Biochemist: The target is a type II toxin-antitoxin system RelE/ParE family toxin from Bacteroidota.

Target sequence: MKRYTVVVSQTAERELSKLPARTVERIINVLKSLEQNPRPVSCRKLKGYKNLWRFRIGDYRVIYSIDDIILLVDVREAGHRKDIYNKL

Starting nanobody, numbered sequentially: QVQLQESGGGLVQPGGSLRLSCIASGRTSSINIMGWFRQVPGKERTFVSGITRFLGSTYYVNSVKGRFTISRDRAKNTVYLQMNSLKPEDTAVYYCAAFNASLRLDYWGQGTQVTVSS

Structure prediction before any mutation:
Amino acid sequence: MKRYTVVVSQTAERELSKLPARTVERIINVLKSLEQNPRPVSCRKLKGYKNLWRFRIGDYRVIYSIDDIILLVDVREAGHRKDIYNKL
Amino acid sequence: QVQLQESGGGLVQPGGSLRLSCIASGRTSSINIMGWFRQVPGKERTFVSGITRFLGSTYYVNSVKGRFTISRDRAKNTVYLQMNSLKPEDTAVYYCAAFNASLRLDYWGQGTQVTVSS
Repeated sequence: MKRYTVVVSQTAERELSKLPARTVERIINVLKSLEQNPRPVSCRKLKGYKNLWRFRIGDYRVIYSIDDIILLVDVREAGHRKDIYNKL
Repeated sequence: QVQLQESGGGLVQPGGSLRLSCIASGRTSSINIMGWFRQVPGKERTFVSGITRFLGSTYYVNSVKGRFTISRDRAKNTVYLQMNSLKPEDTAVYYCAAFNASLRLDYWGQGTQVTVSS
């Protein structure tokens, strides 16, 4: 069984600190699950980006990348859907 | 820009315990993973244990699972390795390491000797 290492960027960490506590708790549970399966059925690959994936919790989105060679998930951004789509 | 300082190595008998500490200083906000590697003379450094900054997830090489425990004190930028049930094959220089998210920016301590011998 391959286990991925999940890291959270400084940008994503700051963004998470601004979200409601219940939402952050739900996001953290999904992030922990990515260690075993970085591509759950609920995620989507972002078109136009080679290496970015997304999952949703309510009106909030989390953007991450997957490196299967080194078994790394890098959480790049998190925030309200309006803010995330404007950046991408 | 990040400096790592290890302590806690030494000589112990088989079955004994040691606790290693690693204090990170400098621009530590860029660090996403801290952990421990070990090296026997003439061989490459090998992974022992790691802990992630945000989630606090812990990782171990199979040979130390159940015997070693990595932990941290986030306020002090300090990572610990509790080593129990030590075996002669655990004898090595133990290095603290720190990495950013890409694993391309890495920092290393100077190492601390652990010797398990009767």

Structural biologist: All structures and binding effects here are computed, and confirming them would take experiments.

Biochemist: What happens with F54->W and Y59->K in the nanobody's CDR2?

Structural biologist: F54 lies against the target's V8, E13, L16 and I28. Y59 rests on R3 and T5 and hydrogen-bonds to the Y4 backbone. The mutant is expected to be a much weaker binder, with no reliable placement on the target. Tryptophan may be too bulky, or lysine a poor substitute for the ring beside positive R3.

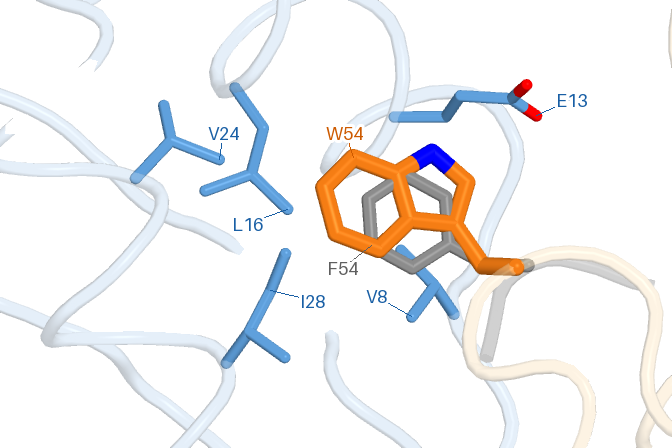
F54->W near V8, E13, L16 and I28, with the old side chain gray, the new one orange and target residues blue. Throughout, dashed lines are the polar contacts of just the one model drawn; the text counts only contacts that most of the models share.

Biochemist: And L55->W with Y59->H?

Structural biologist: L55, also in CDR2, touches the target's V6, L31 and K32, while Y59 meets R3 through T5. A much weaker binder is expected, and its position is uncertain. Tryptophan could crowd leucine's site, and histidine may be too short for tyrosine's hydrogen bond.

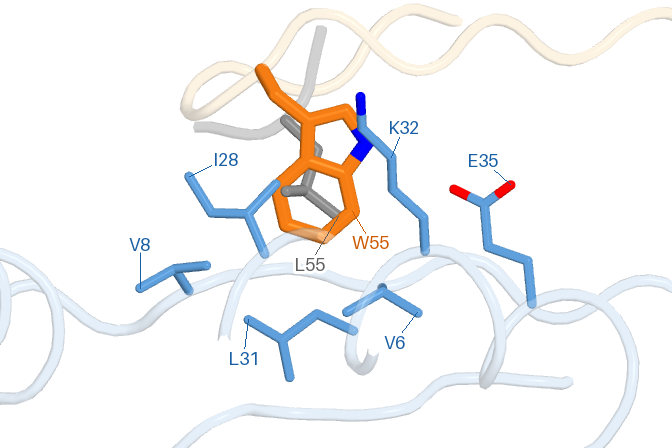
L55->W near the target's V6, L31 and K32.

Biochemist: How about S30->F in CDR1 with Y59->P?

Structural biologist: S30 only grazes the target's Q10, whereas Y59 lies along the edge of a target strand. This pair is expected to bind far more weakly, and no dependable complex emerges. Proline removes the aromatic ring and constrains the backbone, though F30 could also contribute.

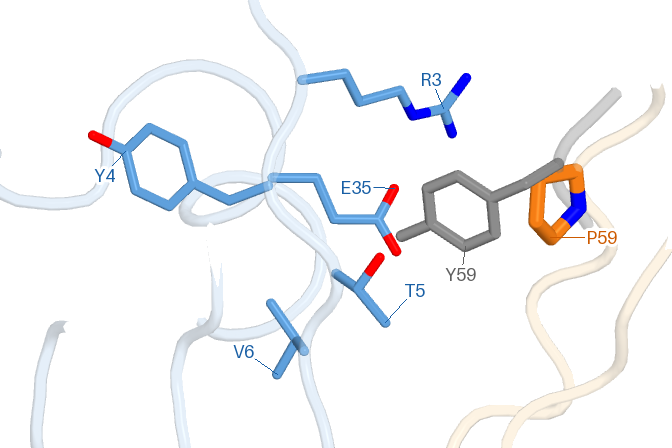
Y59->P near the target's R3, Y4 and T5.

Biochemist: What about S30->I and M34->T, both in CDR1?

Structural biologist: S30 brushes Q10, and M34 has no lasting target contact. The mutant is expected to bind about as well as the parent sequence, our best design so far, which stays unchanged. I30 still just skims Q10 and T34 makes no steady contact, consistent with peripheral positions.

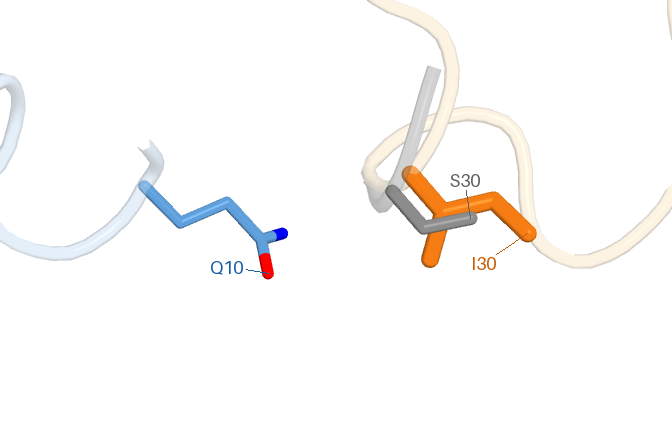
S30->I beside the target's Q10.

Biochemist: Suppose we combine S57->H and Y59->K?

Structural biologist: S57, in CDR2, hydrogen-bonds to the target's E35, and Y59 to the Y4 backbone. We expect a much weaker binder. The model cannot settle on a complex, perhaps because both neighboring hydrogen bonds are disturbed together.

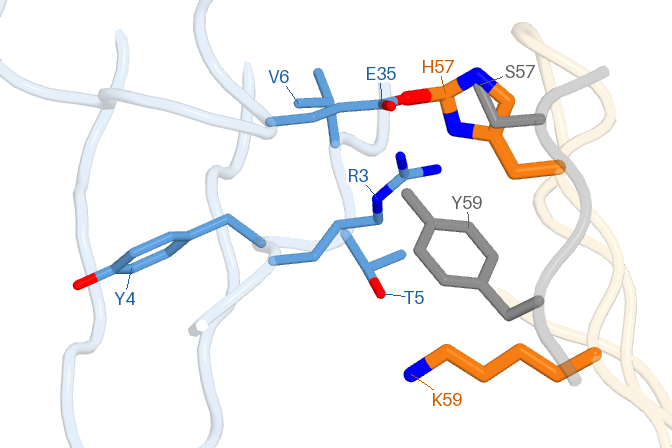
S57->H and Y59->K near the target's R3, Y4, T5 and E35.

Biochemist: And S57->Y with Y59->A?

Structural biologist: These replace the serine that meets E35 and the tyrosine covering R3 and T5. Predicted binding is far weaker, without a trustworthy arrangement. Alanine offers little surface, and a tyrosine at 57 probably cannot stand in for the ring lost at 59.

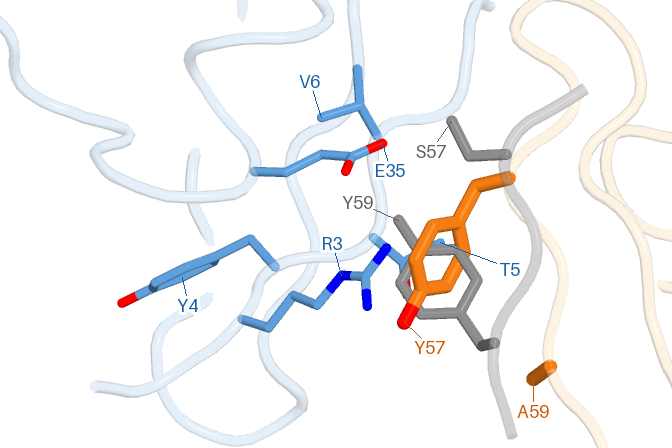
S57->Y and Y59->A near the target's R3, T5 and E35.

Biochemist: What do F54->V and A101->Q do?

Structural biologist: F54 contacts V8, E13, L16 and I28, and A101 in CDR3 lightly touches the target's V7, L72 and D74. Expected binding is about unchanged, so the parent sequence stays. V54 keeps V8 and E13, the nanobody's L55 picks up I28, and Q101 lies against the target's S9 and D74. Those gains may offset the missing ring.

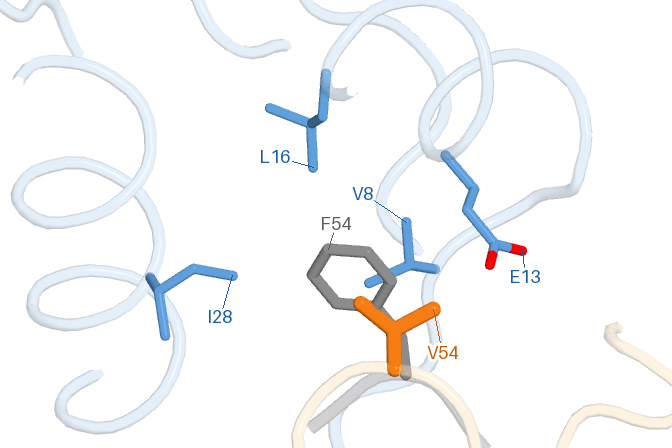
F54->V near the target's V8, E13, L16 and I28.

Biochemist: How does T52->S with L55->K fare?

Structural biologist: T52, in CDR2, skims the target's T5, V6 and V7, and L55 sits against V6, L31 and K32. This is expected to be a much weaker binder, with no convincing placement. Lysine would put a charge among hydrophobic residues and near K32, a plausible cost, although S52 is not tested alone.

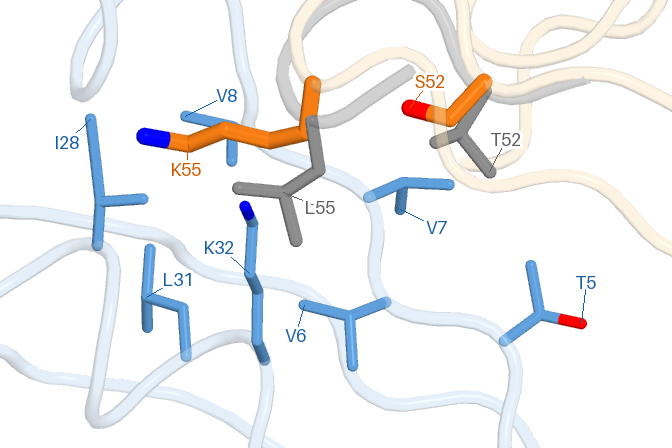
L55->K and T52->S laid onto the earlier design's pose, near the target's T5, V6, L31 and K32.

Biochemist: What about S57->R with Y59->D?

Structural biologist: S57 bonds to E35, and Y59 leans on R3 and T5. The expectation is a far weaker binder, and its orientation is unresolved. The new charges look complementary to E35 and R3, but apparently cannot replace the fit of the original side chains.

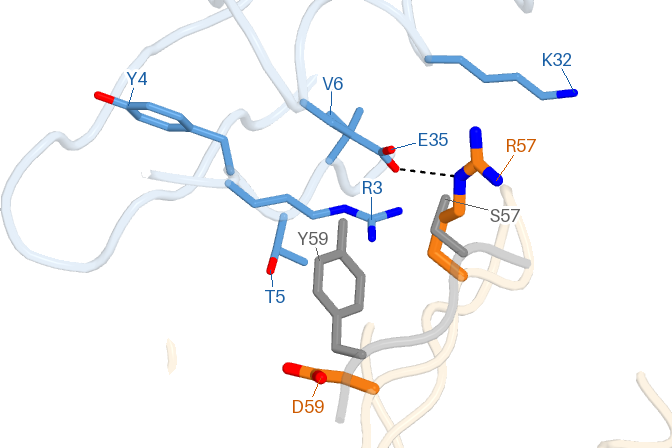
S57->R and Y59->D near the target's R3, T5 and E35.

Biochemist: And L55->I with Y59->S?

Structural biologist: L55 touches V6, L31 and K32, and Y59 spans R3 to T5. The mutant is expected to be a much weaker binder. I55 keeps leucine's partners and adds V8, but S59 merely brushes R3, losing T5 and the Y4 bond. That points toward position 59, without clearing isoleucine.

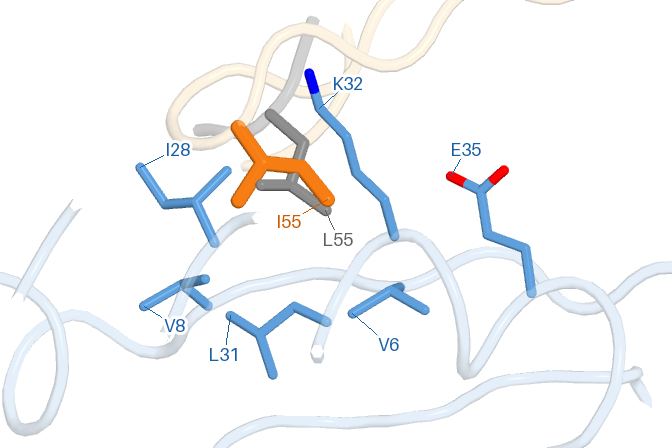
L55->I near the target's V6, V8, L31 and K32.

Biochemist: What follows from Y59->I and S102->K?

Structural biologist: Y59 holds R3, Y4 and T5, while S102 in CDR3 grazes the target's I70 and L72. A weaker binder is expected. I59 retains only T5, and K102 comes near the target's R76, where like charges probably repel. The nanobody's A101 gains contact with L72, but its N32 loses a hydrogen bond to the V8 backbone.

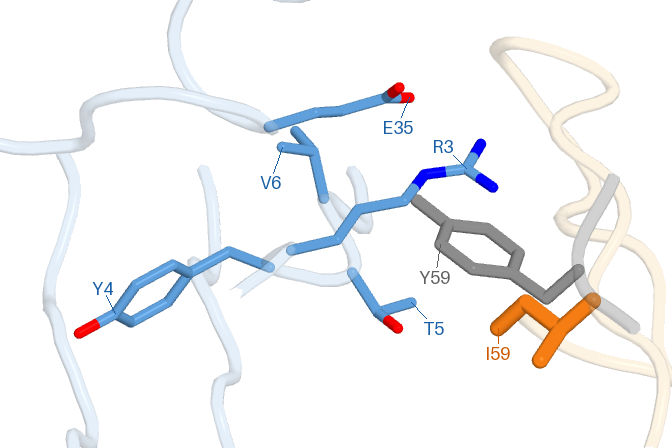
Y59->I near the target's R3, Y4 and T5.

Biochemist: How about S30->I with F99->Y?

Structural biologist: S30 skims Q10, and F99 in CDR3 has no stable target contact. This mutant is expected to be a stronger binder and becomes the parent sequence. Neither edited position gains a contact, but A101 now rests on L72 and S102 hydrogen-bonds to D74. Since S30->I made no apparent difference alongside M34->T, Y99 may be helping to position CDR3, though it is not isolated.

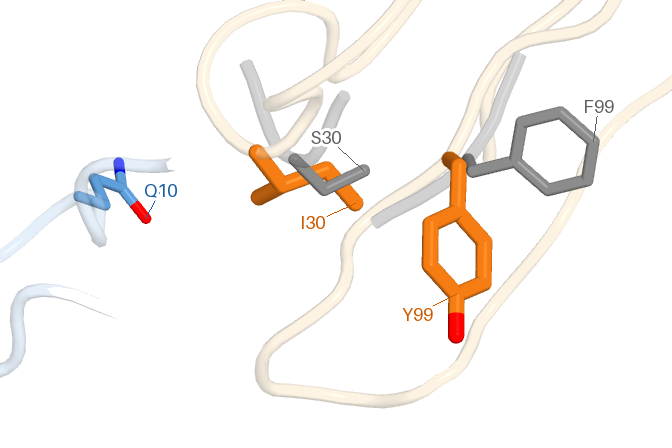
S30->I and F99->Y, with the target's Q10.

Biochemist: From that parent sequence, what about S29->R and L55->A?

Structural biologist: Here S29 in CDR1 hydrogen-bonds to Q10, and L55 still meets V6, L31 and K32. Binding is expected to be much weaker, and no credible complex forms. Alanine probably leaves a hydrophobic gap, while arginine may disrupt the Q10 bond.

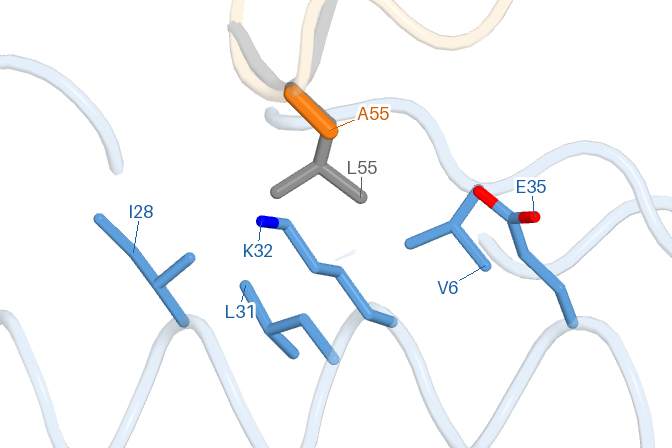
L55->A laid onto the earlier design's pose, near the target's V6, L31 and K32.

Biochemist: And I30->V with T58->P?

Structural biologist: I30 brushes Q10, and the backbone of T58 in CDR2 hydrogen-bonds to R3. We expect a far weaker binder. Both contacts survive, yet A101 loses L72 and S102 loses its bond to D74. Proline might shift how the nanobody sits, but the local contacts do not explain the drop.

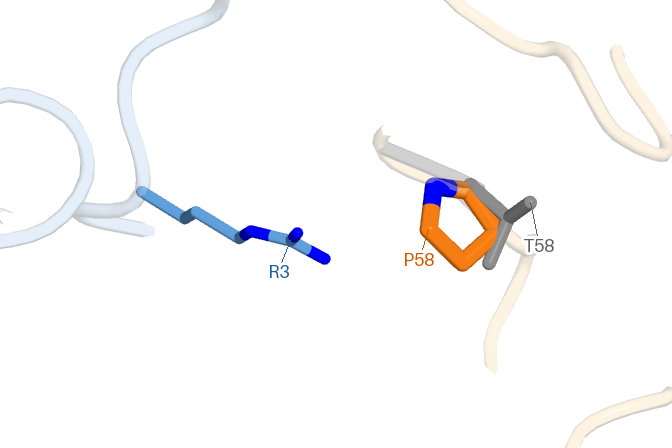
T58->P beside the target's R3.

Biochemist: What happens with I33->F and T52->L?

Structural biologist: I33 in CDR1 lies against V7, and T52 lightly touches T5 and V6. The result is expected to be a much weaker binder, with no reliable binding geometry. Both replacements are larger, so they may hold the nanobody off this target strand.

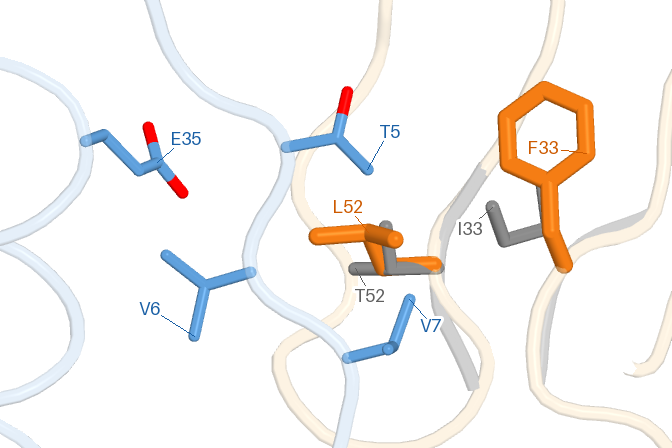
I33->F and T52->L laid onto the earlier design's pose, near the target's T5, V6 and V7.

Biochemist: How about M34->T with L103->R in CDR3?

Structural biologist: Neither residue has a steady target contact in the parent sequence, although L103 touched I70 in the starting design. A stronger binder is expected, and this becomes the new parent sequence. T34 and R103 make no lasting contact either, so any benefit is presumably indirect, perhaps through loop shape. M34->T was in an earlier neutral pair, but the background differed, so credit remains uncertain.

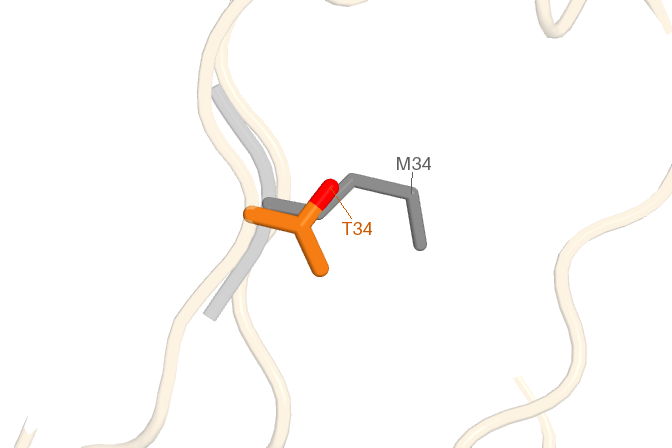
M34->T, with no target residue close enough to be drawn.

Biochemist: What do I30->S and L55->M do to it?

Structural biologist: I30 now rests against Q10, and L55 against V6, L31 and K32. This mutant is expected to be a much weaker binder. M55 keeps the same partners, but S30 lets go of Q10, and A101 loses a contact with V7. Isoleucine may matter more in this background, or flexible methionine may fit less snugly.

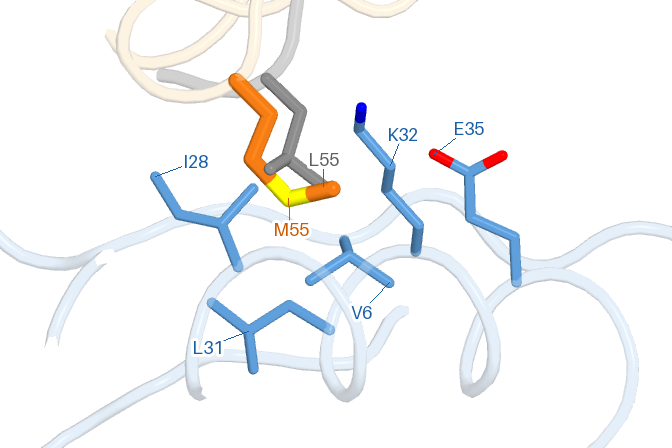
L55->M near the target's V6, L31 and K32.

Biochemist: And L55->W with Y59->Q?

Structural biologist: L55 contacts V6, L31 and K32, while Y59 covers R3 and T5 and bonds to Y4. A far weaker binder is expected. W55 keeps leucine's partners and reaches I28, so tryptophan can be accommodated. Q59 hydrogen-bonds to T5 but gives up tyrosine's packing and Y4 bond, which seems the likelier cost.

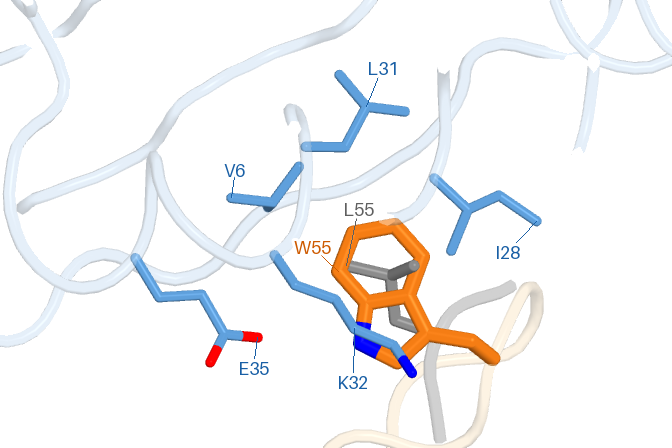
L55->W near the target's V6, I28, L31 and K32.

Biochemist: Which design comes out best overall?

Structural biologist: The one carrying S30->I, M34->T, F99->Y and L103->R. It is expected to be a much stronger binder than the starting nanobody, and its interface is modelled with confidence.

Final sequence: QVQLQESGGGLVQPGGSLRLSCIASGRTSIINITGWFRQVPGKERTFVSGITRFLGSTYYVNSVKGRFTISRDRAKNTVYLQMNSLKPEDTAVYYCAAYNASRRLDYWGQGTQVTVSS

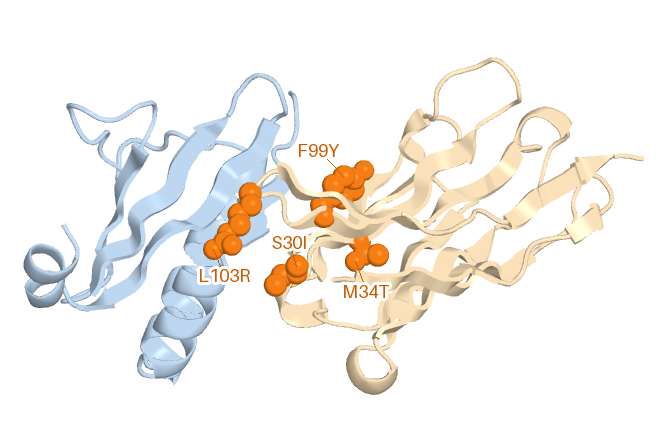
The final complex, with the target pale blue, the nanobody pale orange and side chains that differ from the start as orange spheres.

Biochemist: So what does this target want from a binder?

Structural biologist: The predictions favor keeping CDR2 intact. That means aromatic Y59 over the target's R3 and T5, bonded to the Y4 backbone, and medium-sized hydrophobic L55 against V6, L31 and K32. Every mutant changing either is expected to bind more weakly, though each carries a second edit. Small polar S57 bonds to E35, the T58 backbone to R3, and positive R53 pairs with E13. F54 supplies hydrophobic contact with V8, L16 and I28, but valine is tolerated there alongside Q101.

In CDR1, they favor I30 against Q10, with N32 and I33 against V7. In CDR3, small A101 meets V7 and L72, S102 hydrogen-bonds to D74, and R104 forms a salt bridge with D67. The favored T34, Y99 and R103 lack steady target contacts and may act indirectly.

With the same caution about paired edits, the predictions argue against losing the tyrosine at 59, a charged or tiny residue at 55, bulk at 57 or at 33 and 52 together, proline at 58, and a positive charge at 102 near the target's R76.